# Designing a minibinder for TusB

The target is the sulfurtransferase complex subunit TusB from Halobacteria.

Target sequence: MLYLIDEPMADIGLRTAAGDPEAVVVLLQDGVYLTPEIDADLYAVEKDVAVRGVDLPTEIESVSYDAVVELIVENEVKNFA

Starting binder: SLPGISARKLENVKDEKGNEVLAVFNVELDPDLTAKDVVAYVKENVPGIPDSVLKEIEKELEEQMKRGASLVLVVIKRDKKGNYSAQIIRFQ

Every structure and binding outcome here comes from computation, not from experiment.

## The binder's first strand and the loop after it

Binder L10 lies in the first strand, with no reliable contacts because the starting design cannot be placed on the target with confidence. Could L10→Y weaken the interaction? Unlikely; it is predicted to strengthen it. Y10 rests against V73 in a target helix, and its broad ring probably covers that nonpolar side chain better than leucine can. This mutant becomes the incumbent, the best design so far and the basis for further edits.

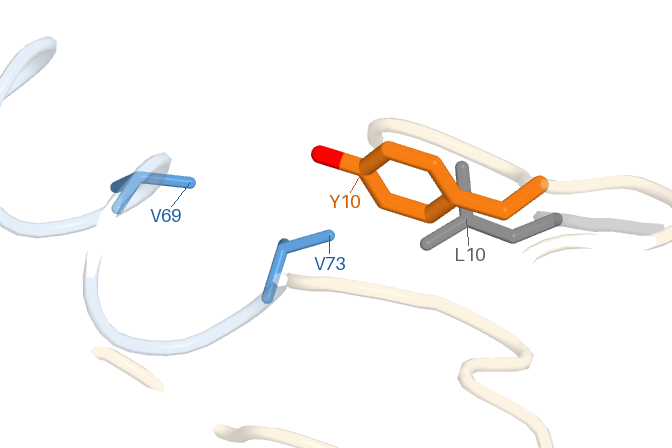
L10→Y near target V69 and V73, with the old side chain gray, the new one orange and target residues blue, as in all the close-ups. These views use one predicted model apiece and draw its polar contacts as dashes; the text counts only contacts that most of the models share.

Binder loop residue E16 touches target N75 and E76 and hydrogen-bonds to the backbone of E74 and E76, while L71, in the third strand, has no consistent partner. Can I order E16→D + L71→E without worrying about losing binding? Yes, predicted binding improves. D16 keeps those bonds and the N75 contact, and E71 reaches target Y65, although binder K17 loses its salt bridge to E76. Either edit could be responsible, and both enter the incumbent.

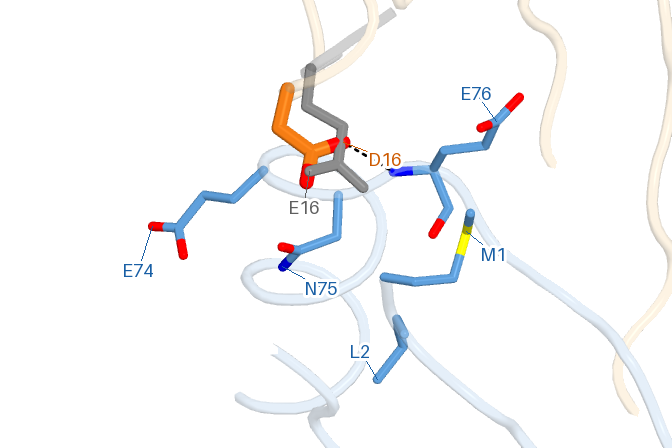
E16→D beside target M1, E74, N75 and E76.

Next door in the loop, binder D15 lies against target N75 and E76. True or false: D15→I would outperform the incumbent. False, it is predicted to do far worse. I15 touches only E76, and binder D16 loses both its N75 contact and its backbone bond to E74. A branched, oily side chain seems to unsettle this polar loop.

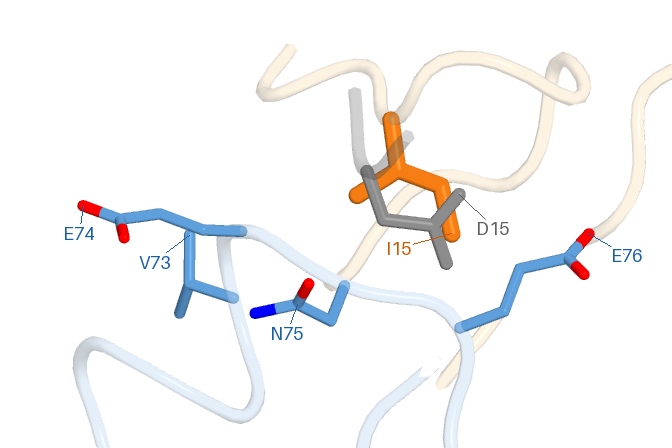
D15→I with target V73, E74, N75 and E76.

## The binder's fourth strand and its loop

Binder F91, in the fourth strand, nestles among target V45, Y65 and V68, and its backbone hydrogen-bonds to Q29. Could F91→N weaken the interaction? Yes, a large loss is predicted. The mutant no longer settles into a dependable position. Small, polar asparagine probably cannot replace the nonpolar surface that this patch needs.

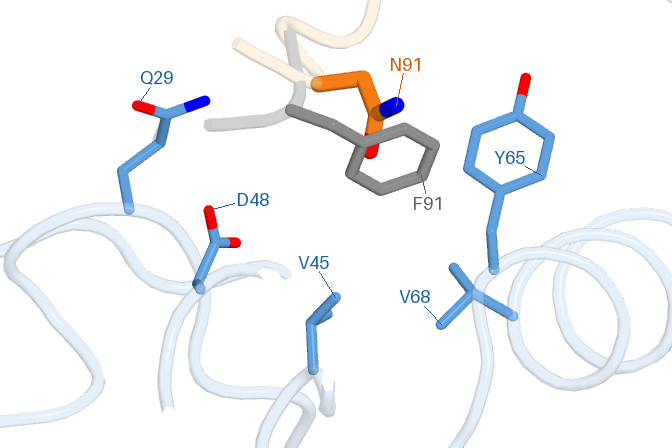
F91→N among target Q29, V45, D48, Y65 and V68.

Binder D16 holds the target's E74–E76 stretch, and R90, in the fourth strand, lies against target Q29, bonding to it through backbone and side chain. Can I order D16→T + R90→T without risking binding? No, predicted binding drops sharply. T16 keeps its hydrogen bonds but leaves N75. T90 stays beside Q29 without the side-chain bond, and binder F91 loses its own bond to Q29. Both sites appear to loosen, so neither edit can be singled out.

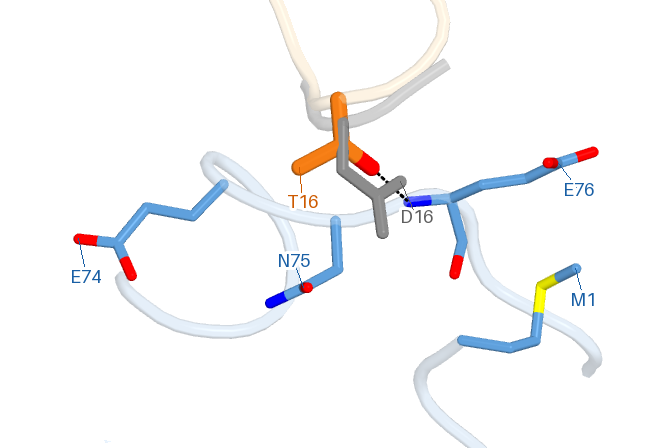
D16→T near target M1, E74, N75 and E76.

The incumbent still has D15 against target N75 and E76. True or false: D15→N would outperform it. False, the two are predicted to be about level. N15 keeps both contacts and adds a hydrogen bond to E76, while binder K77 lets go of target I72 and N75, so gains and losses may cancel. Size and polarity seem to matter more here than charge. The incumbent keeps D15.

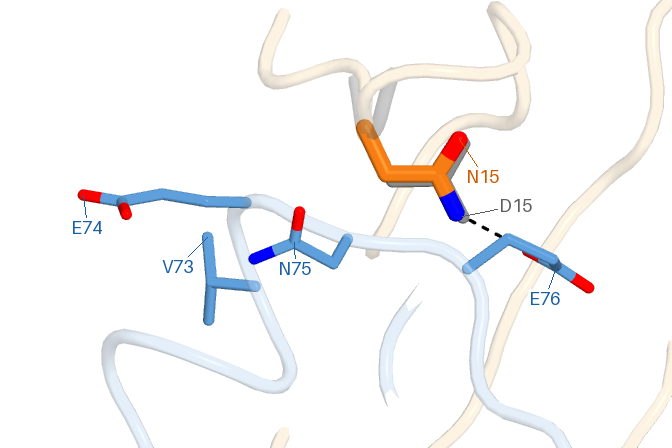
D15→N with target V73, E74, N75 and E76.

## Between the target's helix and Q29

Binder Y10 covers target V73. Could Y10→E weaken the interaction? Yes, and the predicted loss is large. E10 finds no lasting partner, binder R8 loses its salt bridge to target D66, and both R8 and binder V24 come away from target V69. A carboxylate is a poor cover for valine, and the mismatch appears to loosen contacts along the helix.

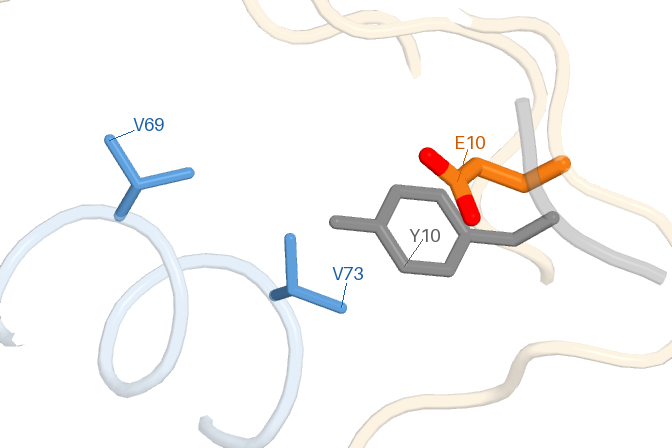
Y10→E near target V69 and V73.

Binder R90 leans on target Q29 and hydrogen-bonds to it. Can I order R90→E alone and expect to keep binding? No, predicted binding falls steeply. E90 makes no steady contact, and neighboring F91 again loses its backbone bond to Q29. Reversing the charge may also bring repulsion from nearby target D6.

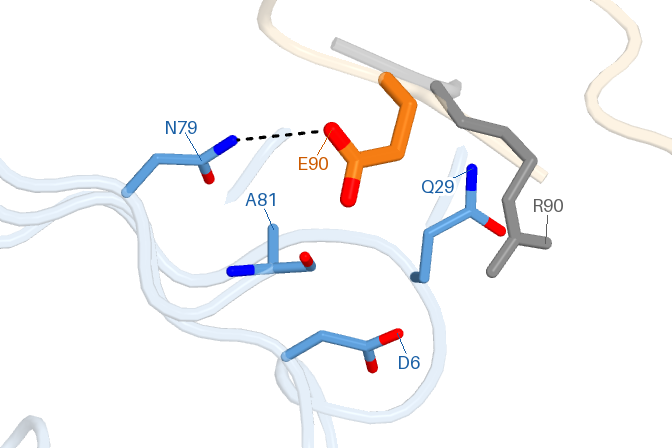
R90→E with target D6, Q29, N79 and A81.

Binder K77, in the third strand, touches target I72 and hydrogen-bonds to the backbone of I72 and N75, while R90 engages Q29. True or false: K77→R + R90→A would outperform the incumbent. False, it is predicted to underperform. R77 retains only the bond to I72, and A90 only the backbone bond to Q29. Arginine may fit the end of the helix less neatly than lysine, and alanine has no side-chain bond to offer, but their effects cannot be separated.

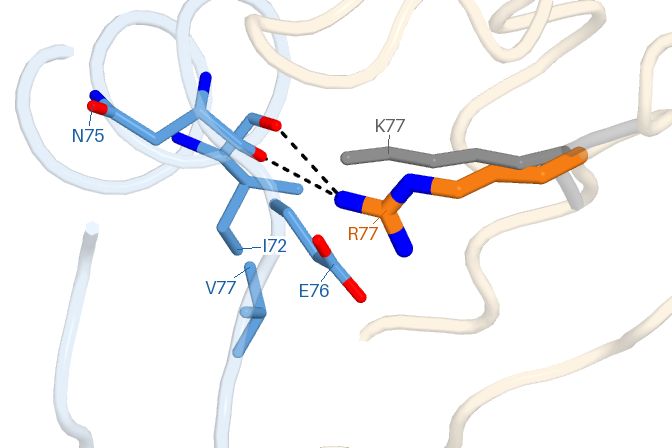
K77→R beside target I72, N75, E76 and V77.

Binder F91 sits against target V45, Y65 and V68, with a backbone bond to Q29. Could F91→L weaken the interaction? Unlikely; it is predicted to strengthen it greatly. L91 itself touches only Y65, but binder I89 now meets target N79, and binder Q92 hydrogen-bonds to target D48. Leucine stays nonpolar, unlike asparagine, and its smaller bulk may let the strand settle better. The gain comes even though binder E71 leaves Y65 and R90 now only grazes the target. This mutant is the new incumbent.

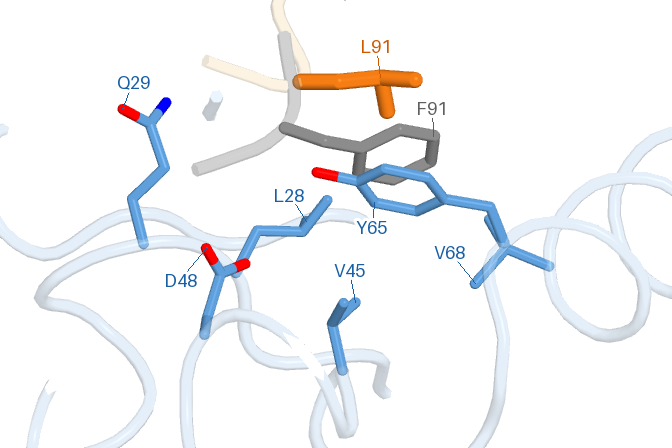
F91→L among target L28, Q29, V45, D48, Y65 and V68.

## The helix face and its borders

Binder Y10 covers target V73, and V24, in the second strand, meets target V69. Can I order Y10→F + V24→D without worrying about binding? No, the prediction is far worse. No trustworthy arrangement of the complex emerges. Placing aspartate against a valine looks more disruptive than removing tyrosine's hydroxyl, though neither edit is tested alone.

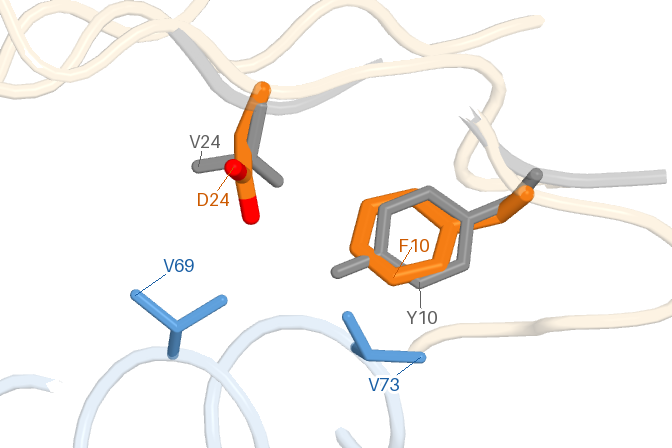
Y10→F + V24→D laid onto the incumbent's pose, near target V69 and V73.

Binder R8, in the first strand, forms a salt bridge with target D66 and touches V69, which binder L73 also contacts from the third strand. True or false: R8→K + L73→Y would outperform the incumbent. False, it is predicted to fall far behind. Y73 spreads across target Y65, V69 and I72 and bonds to the Y65 backbone, but K8 hardly reaches D66 or V69. The lost salt bridge, crowding by the ring, or both could outweigh the added contacts.

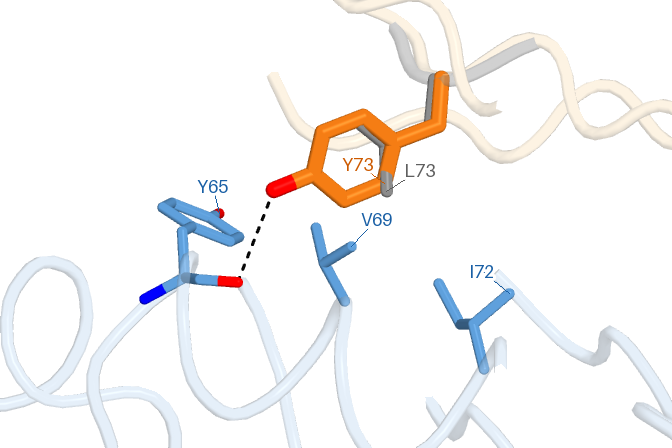
L73→Y against target Y65, V69 and I72.

Binder V75, also in the third strand, rests on target I72. Could V75→F weaken the interaction? Yes, it is predicted to weaken it severely. The mutant cannot be positioned with confidence. Both side chains are nonpolar, so size is the likely problem: the ring may hold the binder's sheet away from the helix.

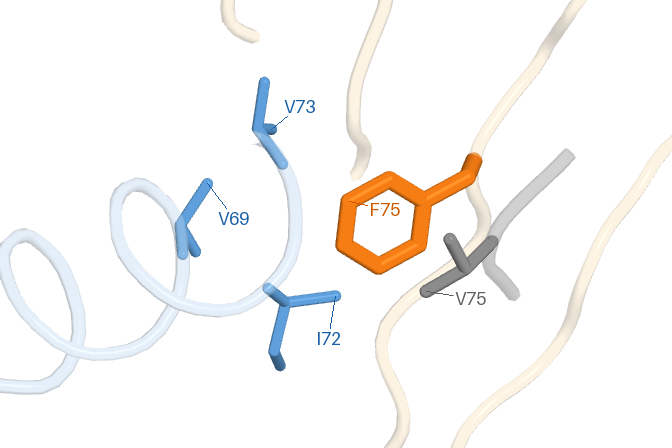
V75→F near target V69, I72 and V73.

In the present incumbent, binder D15 touches only target N75. Can I order D15→H without losing binding? No, binding is predicted to drop. H15 keeps N75, touches target V73 and bonds to its backbone, but binder D16 loses its backbone bond to E74 and binder K77 its bond to I72. As with isoleucine, a bulkier residue seems to shift the loop at its neighbors' expense.

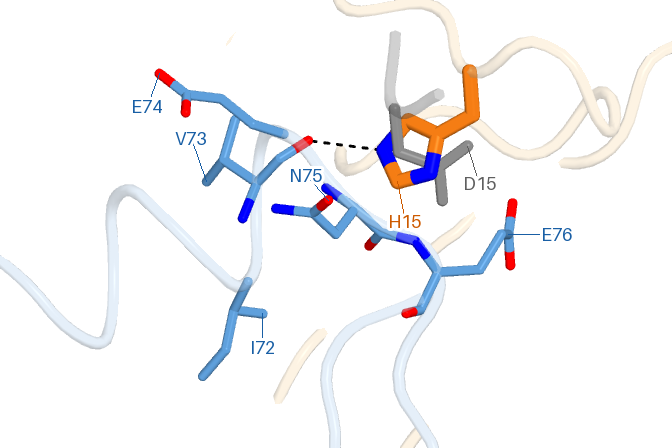
D15→H with target I72, V73, E74, N75 and E76.

Binder D16 touches target N75 and bonds to the backbone of E74 and E76, while R90 only brushes target L28, Q29 and A81. True or false: D16→H + R90→N would outperform the incumbent. False, it is expected to bind far less well. H16 trades the E76 bond for new bonds to E74 and N75, N90 makes a backbone bond to Q29, and binder Q92 loses its bond to target Y65. These exchanges do not clearly explain so large a drop or show which edit causes it.

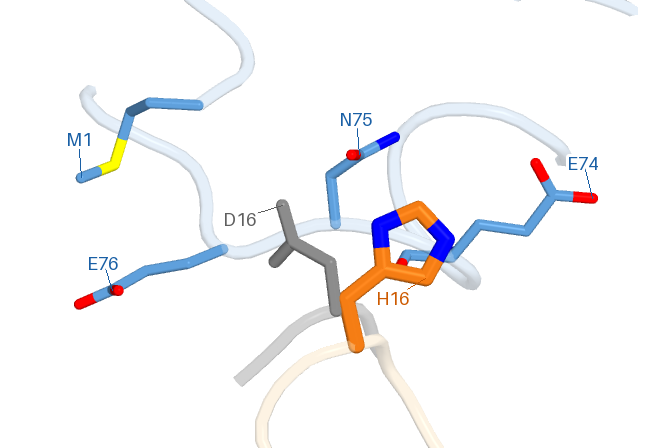
D16→H beside target M1, E74, N75 and E76.

Binder L73 sits against target V69. Could L73→K weaken the interaction? Yes, the predicted loss is large. K73 still reaches V69, but binder R8 and V24 withdraw from it, and the salt bridge from R8 to target D66 breaks. A positive charge probably suits this nonpolar cluster poorly and may repel R8.

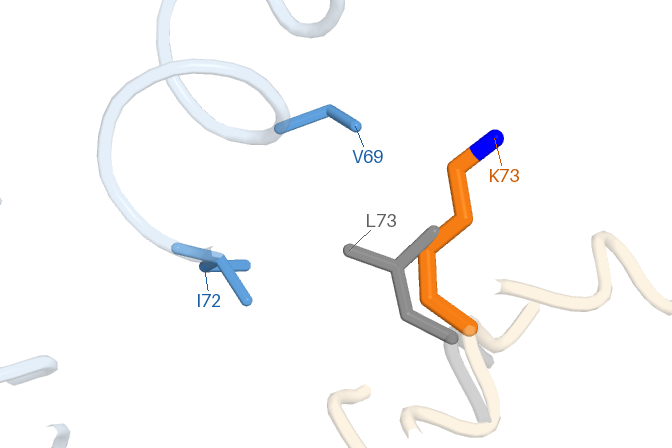
L73→K near target V69 and I72.

## What TusB wants from a binder

The best design carries L10→Y + E16→D + L71→E + F91→L. It has a confidently modelled interface and is predicted to bind far better than the start.

Final binder: SLPGISARKYENVKDDKGNEVLAVFNVELDPDLTAKDVVAYVKENVPGIPDSVLKEIEKELEEQMKRGASEVLVVIKRDKKGNYSAQIIRLQ

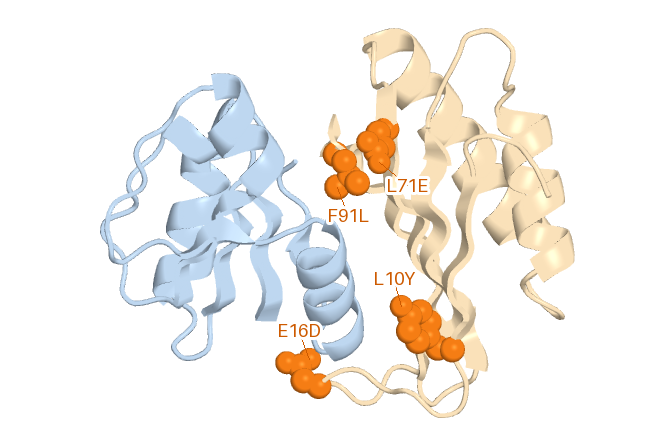
The whole final complex, with the target pale blue, the binder pale orange and side chains that differ from the start as orange spheres.

The predictions favor a close-fitting, largely nonpolar cover for the target's helix. Binder Y10 and V21 meet target V73, binder V24 and L73 meet V69, and binder V75 meets I72. At the edge, binder R8 pairs with target D66. Charge at binder positions 10 and 73 is disfavored, as is a large ring at 75, and aspartate at 24 is suspect.

Where the helix ends, the predictions favor a small polar residue at binder position 15, either aspartate or asparagine, over isoleucine or histidine. Binder D16 and K77 hydrogen-bond to the target's backbone here and are worth keeping, although they are only ever changed alongside other edits.

In the binder's fourth strand, leucine is favored at position 91 against target Y65, ahead of phenylalanine and far ahead of asparagine. Around it, binder Q87 and I88 bond to target V77 and N79, binder I89 touches L4 and N79, and binder Q92 bonds to D48 and Y65. Glutamate at binder position 90 is best avoided. Throughout, new contacts at an edited residue count for little in the predictions when its neighbors lose theirs.